Engineer: The target is the MGS-like domain of the carbamoyl phosphate synthase large chain from Macrococcus caseolyticus: LQVKDHGTVLITVADKDKAEALGLAKRFHEVGYRIMATSGTAKLLKENDIPVVEVSKIGNEFNLLDVIRDGHVQIVINTMTKGKQIERDGFQIRRDSVDNGVPCLTSLDTARALLEVIESMTFNMNQM

The starting nanobody, numbered sequentially along its chain, is: QVQLQESGGGLVQAGGSLRLSCAASGSINDIIAQGWYRQAPGKEREFVAGITSTGKTSYADSVKGRFTISRDNDTVYLQMNSLKPEDTAVYYCAALLFPGYGSNSSGRYWGQGTQVTVSS

Here is the predicted structure of the unmutated complex.
Amino acid sequence: LQVKDHGTVLITVADKDKAEALGLAKRFHEVGYRIMATSGTAKLLKENDIPVVEVSKIGNEFNLLDVIRDGHVQIVINTMTKGKQIERDGFQIRRDSVDNGVPCLTSLDTARALLEVIESMTFNMNQM
Amino acid sequence: QVQLQESGGGLVQAGGSLRLSCAASGSINDIIAQGWYRQAPGKEREFVAGITSTGKTSYADSVKGRFTISRDNDTVYLQMNSLKPEDTAVYYCAALLFPGYGSNSSGRYWGQGTQVTVSS
Repeated sequence: LQVKDHGTVLITVADKDKAEALGLAKRFHEVGYRIMATSGTAKLLKENDIPVVEVSKIGNEFNLLDVIRDGHVQIVINTMTKGKQIERDGFQIRRDSVDNGVPCLTSLDTARALLEVIESMTFNMNQM
Repeated sequence: QVQLQESGGGLVQAGGSLRLSCAASGSINDIIAQGWYRQAPGKEREFVAGITSTGKTSYADSVKGRFTISRDNDTVYLQMNSLKPEDTAVYYCAALLFPGYGSNSSGRYWGQGTQVTVSS
């Protein structure tokens, strides 16, 4: 797992997690990360003036798996919800993330811990 | 701020071919993906073809084998062969890239559209 001081984070989270994810997204943005998100999360970020690229859910058109496969994403945050289709999508996201060397974080607590490391790296650069 | 300009539309008989072009200008660094969508009267806009920053292509099932998307520098092309009346639509070039701070955009930018009409 290699943590970078900038990059793009893909955020696709359950509805119950969106408010906390907004806070994390603001902090990622503040340290220089660009943000991609699926529709509900993207709407929330736009309403809070956070630049975001809305990516489609898995399907035939350009979608979240494509951004992972093409190397546009350095961190994936995907919180799971119950349901057969959601579990299948989550499995695909995790598999493609592993295949492409992208950390896939399935809890916001883990995402926050990673973000704290990134913020520390940014602080150390500014001290130099 | 990216500007997209389509060209190459027109009237063609069934079985014929057209080549659409989409020139991109402005802030085009870090384009994530480009593509073509179409909208027929009374229908919703639908995906036709896409090309990623690494050159990977994808196509709607209805156009596979007949349409080819390609890119040369800042211009994206859609070669449309074996055209059918059901391909009649306004074709829109699209680009996906990060919007500027404070933008209302979802990162997807559109051209004005070019009409393709396929007569029998």

Analyst: Every structure and effect here comes from computational prediction, and none is measured.

Engineer: The nanobody's P99, in CDR3, rests against target P51 and V52. Is predicted binding lost with P99I?

Analyst: Yes, it declines sharply, and the model cannot place the nanobody reliably. Isoleucine keeps the site hydrophobic but lacks proline's backbone constraint, so loop shape may be what matters.

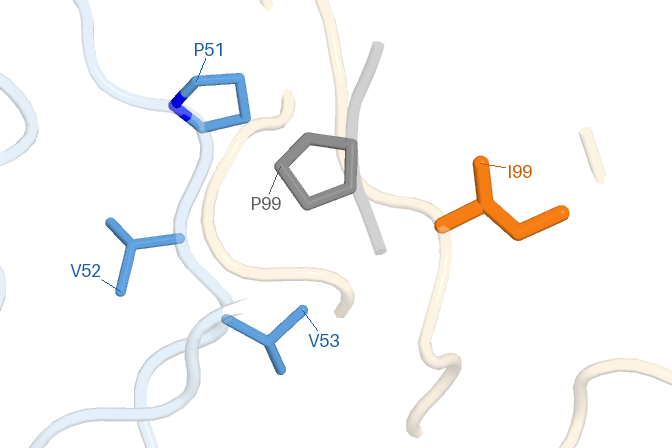
P99I beside target P51, V52 and V53, with the old side chain gray, the new one orange and target residues blue. Dashes in these pictures mark polar contacts in a single prediction; the text goes by what most predictions agree on, which may be fewer bonds.

Engineer: T52 in CDR2 touches target F62 and hydrogen-bonds to D70. How should T52K rank against the starting design?

Analyst: Below it in predicted binding. The lysine forms salt bridges with target D66 and D70, but the nanobody's K56 loses its bridge to D66, and its I32 leaves target F62. The new charge probably displaces useful contacts.

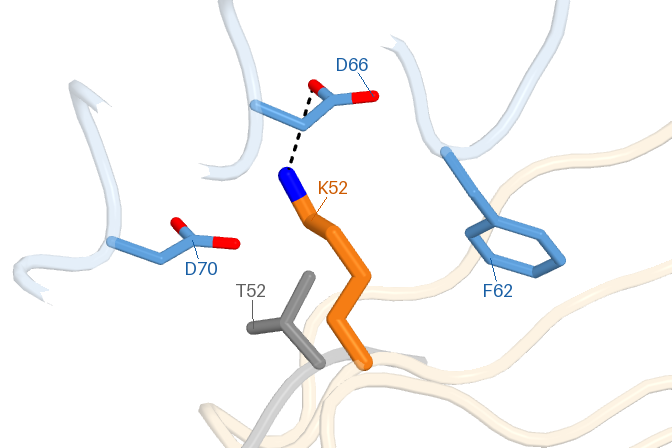
T52K with target F62, D66 and D70.

Engineer: S105 in CDR3 only grazes target K46 and V52. Tell me if S105A compromises binding.

Analyst: Yes, predicted binding is compromised. Alanine still brushes V52, but the neighboring nanobody residue S106 loses its backbone hydrogen bond with target E54. The serine may help set the loop's conformation.

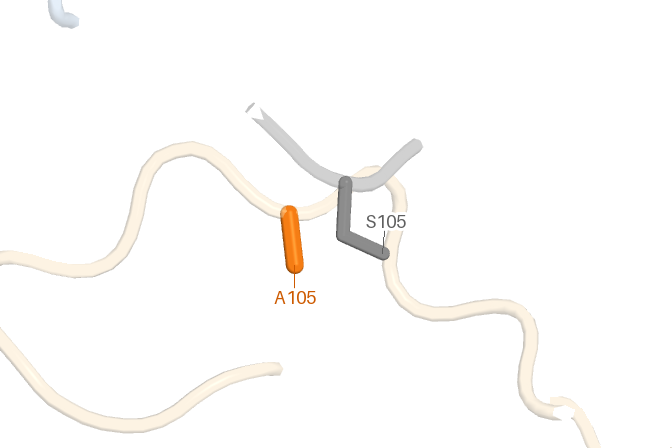
S105A, with no target residue near enough to draw.

Engineer: T54 in CDR2 lies at the edge of target D70. Which direction does binding move with T54H?

Analyst: Downward, in the prediction. Histidine leans on D70 and hydrogen-bonds to its backbone, so the contacts look richer and don't explain the decline.

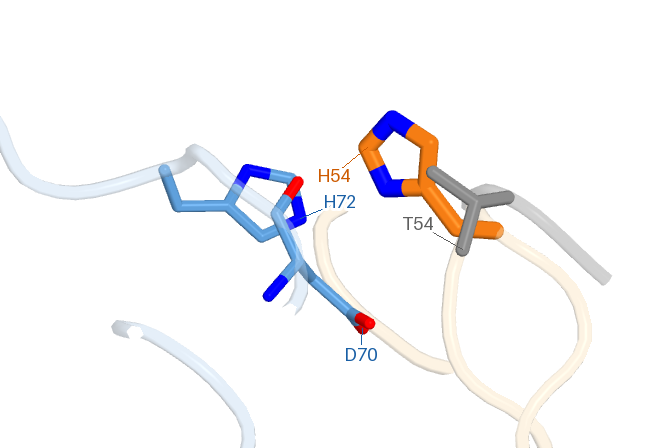
T54H with target D70 and H72.

Engineer: I32 in CDR1 sits against target M36, V53, F62 and H72. Is the effect of I32L on affinity positive, negative, or null?

Analyst: Positive, as modelled, and this becomes the working design. Leucine touches the same residues, and its branch, farther from the backbone, may fit this largely hydrophobic patch better. Elsewhere, the nanobody's S58 gains a hydrogen bond to the target's N60 backbone and its S106 gains one to target K46, while its T52 loses the bond to D70.

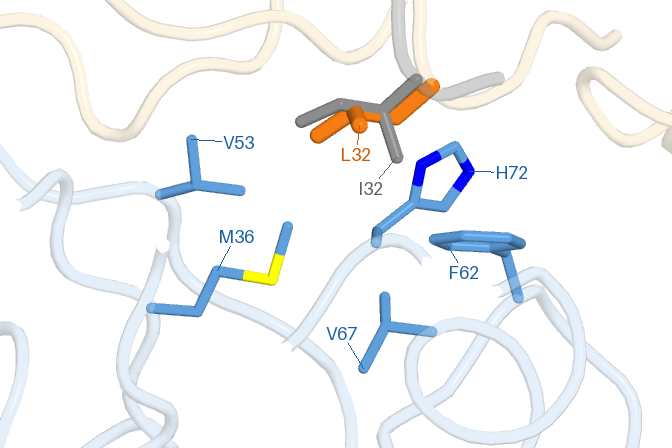
I32L amid target M36, V53, F62, V67 and H72.

Engineer: F98 in CDR3 now contacts target T8, R34, M36 and V53. Is binding lost with F98M?

Analyst: No, a gain is predicted, so the working design takes this swap too. Methionine keeps T8, R34 and M36, though not V53. The nanobody's P99 picks up V53 and a backbone hydrogen bond to target R34, while hydrogen bonds to target K46 and D70 disappear. A flexible side chain may let CDR3 settle better against the target's strands than a rigid ring does.

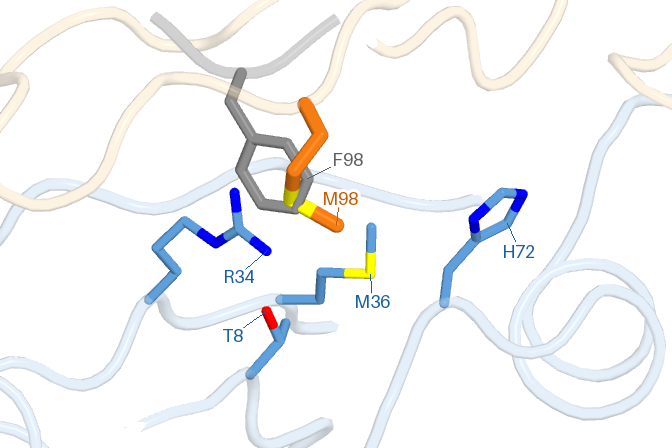
F98M with target T8, R34, M36 and H72, the old binder overlaid on the new pose.

Engineer: R108 in CDR3 makes only glancing contact with target E54. How should R108Q rank against the working design?

Analyst: Far below it, with no dependable binding pose predicted. So light a contact hardly explains that. Arginine may supply longer-range attraction to the acidic target residue, or support its own loop.

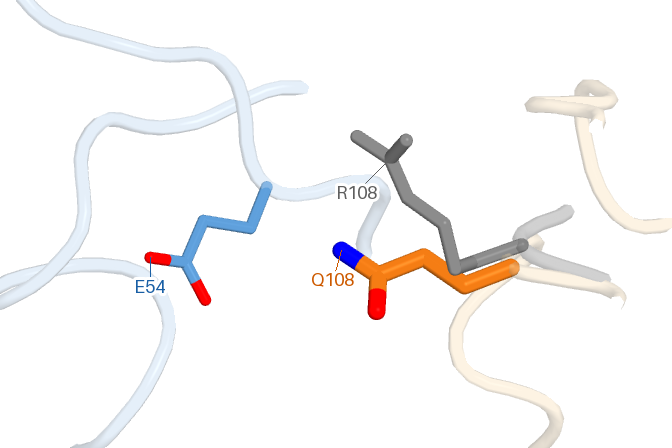
R108Q near target E54.

Engineer: I31 in CDR1 just brushes target H72. Tell me if I31L compromises binding.

Analyst: It doesn't; it strengthens predicted binding and joins I32L and F98M in the working design. Leucine is just as peripheral, so the benefit is probably indirect. The nanobody's D30 regains the salt bridge to target R34 that it had at the start, its T54 hydrogen-bonds to D70, and its M98 reaches V53 as its L96 lets go.

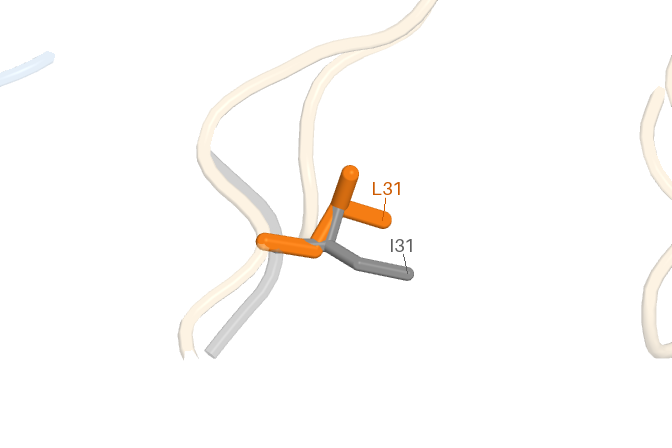
I31L, with no target residue close enough to show.

Engineer: Y101 in CDR3 lies against target V3, K4, H29, G32, Y33 and R34, and hydrogen-bonds to the H29 backbone. Which direction does binding move with Y101P?

Analyst: Downward, by prediction. Proline keeps only a faint contact with R34. It has neither tyrosine's broad ring nor its hydroxyl, and leaving that surface uncovered is the likely cost.

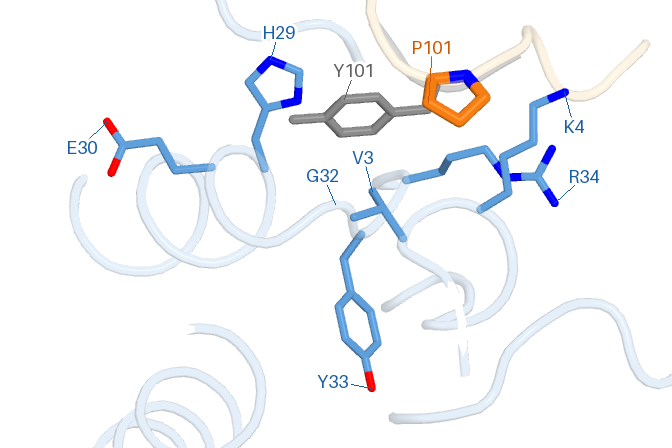
Y101P with target V3, K4, H29, E30, G32, Y33 and R34.

Engineer: S53 in CDR2 hydrogen-bonds to target H72. Is the effect of S53R on affinity positive, negative, or null?

Analyst: Strongly negative in the prediction, which yields no trustworthy arrangement of the complex. Arginine may simply be too long for a site where a small hydroxyl reaches the histidine.

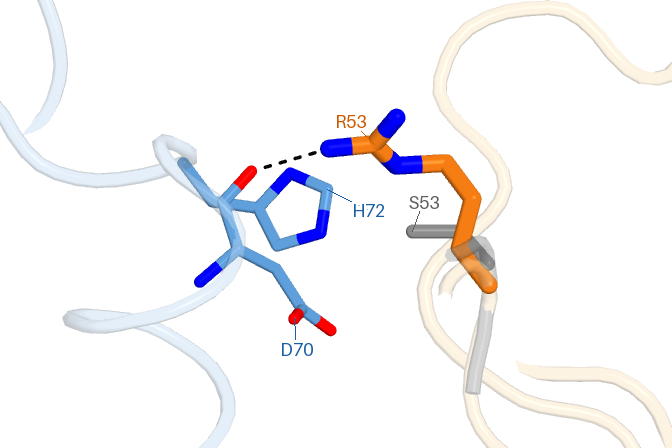
S53R near target D70 and H72.

Engineer: The nanobody's L32 now nestles against target M36, F62 and H72. Is binding lost with L32F?

Analyst: Yes, predicted binding falls steeply, and the pose becomes uncertain. With leucine ahead of isoleucine and phenylalanine far behind, this patch seems to select for size and shape. An aromatic ring probably crowds it.

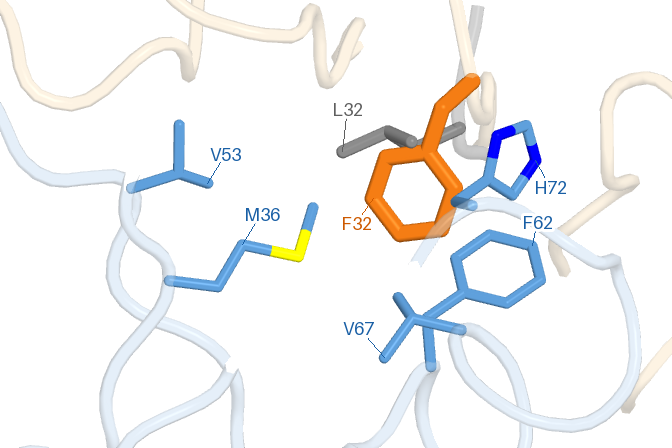
L32F among target M36, V53, F62, V67 and H72.

Engineer: The nanobody's R108 now skims target E54 and S56. How should R108Y rank against the working design?

Analyst: Far below it in predicted binding. Tyrosine hydrogen-bonds to the E54 backbone, but the nanobody's Y37 loses its hydrogen bond to target E61, and its F47 and S58 lose hold of target N60. Both glutamine and tyrosine remove the positive charge, which suggests that it helps position this side of the nanobody.

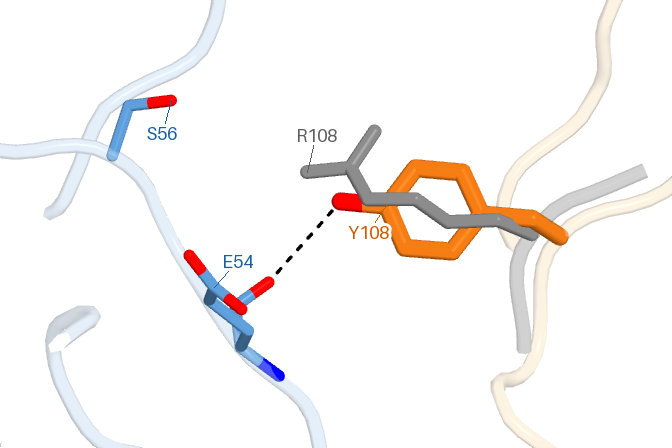
R108Y with target E54 and S56.

Engineer: G100 in CDR3 has only marginal contact with target R34. Tell me if G100E compromises binding.

Analyst: No, predicted binding is intact and about level, so the working design keeps glycine. Glutamate remains at the fringe of R34 and forms no salt bridge. Merely being near an opposite charge seems to earn nothing.

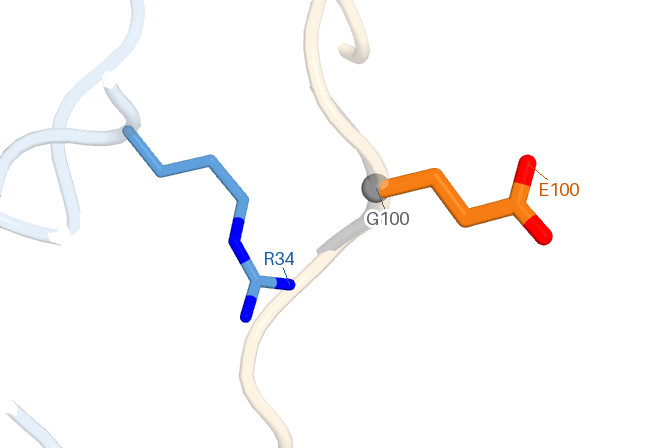
G100E beside target R34.

Engineer: D30 in CDR1 forms a salt bridge with target R34. Which direction does binding move with D30G?

Analyst: Steeply downward, as computed. Glycine makes no lasting contact, and CDR3 contacts shift too: the nanobody's M98 leaves target R34 and V53, and its Y101 loses the hydrogen bond to H29. The bridge may hold R34 where CDR3 can use it, though glycine could also loosen CDR1.

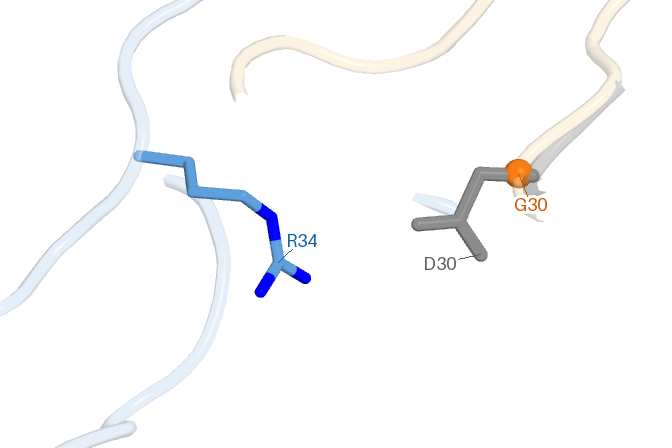
D30G with target R34.

Engineer: S106 in CDR3 lightly touches target V53. Is the effect of S106L on affinity positive, negative, or null?

Analyst: Negative, by a large predicted margin. Leucine does press against V53, but the nanobody's D30 loses its bridge to target R34, its L32 leaves M36, and its S53 loses the bond to H72. The added bulk probably nudges the nanobody out of position.

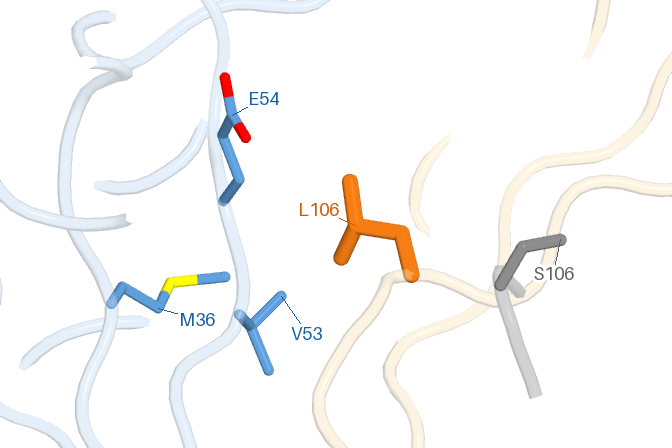
S106L with target M36, V53 and E54, the old binder overlaid on the new pose.

Engineer: The nanobody's P99 now touches target V53 and makes a backbone hydrogen bond to R34. Is binding lost with P99R?

Analyst: Yes, a large decline is predicted. Arginine lies against target R34, bringing like charges together, and the nanobody's Y101 loses contact with that residue. Repulsion may contribute, but uncharged isoleucine also fared badly, so losing proline's shape is the likelier shared cause.

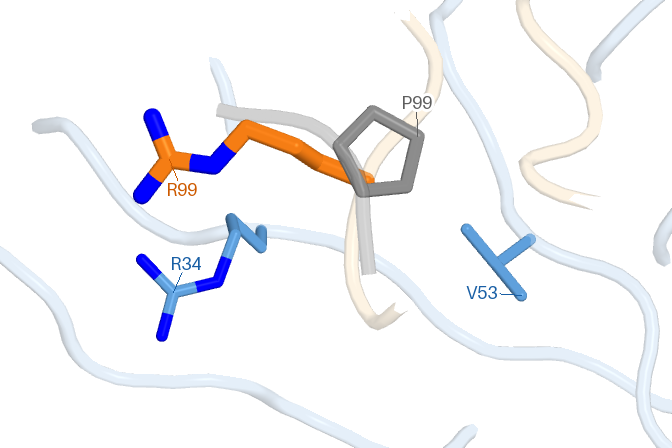
P99R with target R34 and V53.

Engineer: Which design comes out best overall?

Analyst: The one carrying I31L, I32L and F98M. It has a confidently modelled interface and far better predicted binding than the start. Its sequence is: QVQLQESGGGLVQAGGSLRLSCAASGSINDLLAQGWYRQAPGKEREFVAGITSTGKTSYADSVKGRFTISRDNDTVYLQMNSLKPEDTAVYYCAALLMPGYGSNSSGRYWGQGTQVTVSS

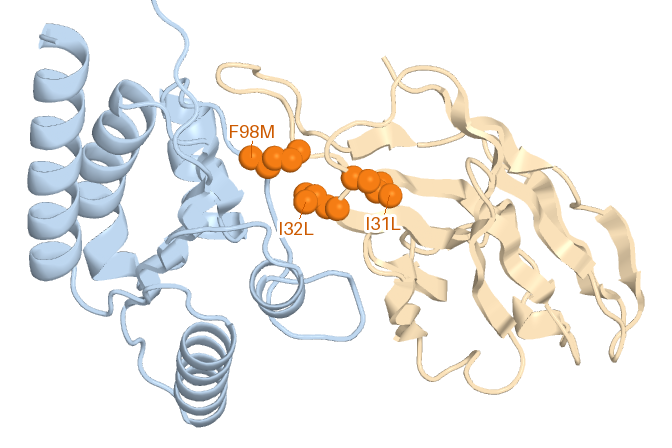
The whole final complex, with the target pale blue, the binder pale orange and side chains that differ from the start as orange spheres.

Engineer: What does this target want from a binder?

Analyst: The predictions favor well-fitted, moderately sized hydrophobic side chains over target M36, V53 and F62: leucine at nanobody position 32 and methionine at 98, with leucine at 31 helping indirectly. Around target R34, they favor aspartate at 30 for the salt bridge, proline at 99 and tyrosine at 101, which spreads over the surface around H29.

Along target D70 and H72, they favor the small hydroxyl side chains of the nanobody's T54 and S53, with its T52 against F62. The framework's Y37 and F47, with S58 in CDR2, meet target N60 and E61, though no swap tests them directly. Nanobody S105, S106 and R108 are best kept despite their light contacts, while position 100 tolerates glutamate.

The predictions argue against aromatic bulk at nanobody position 32, larger or basic side chains at 52 to 54, leucine at 106, and giving up the proline at 99 or the charges at 30 and 108. On this surface, a new local contact often comes at the expense of established ones elsewhere.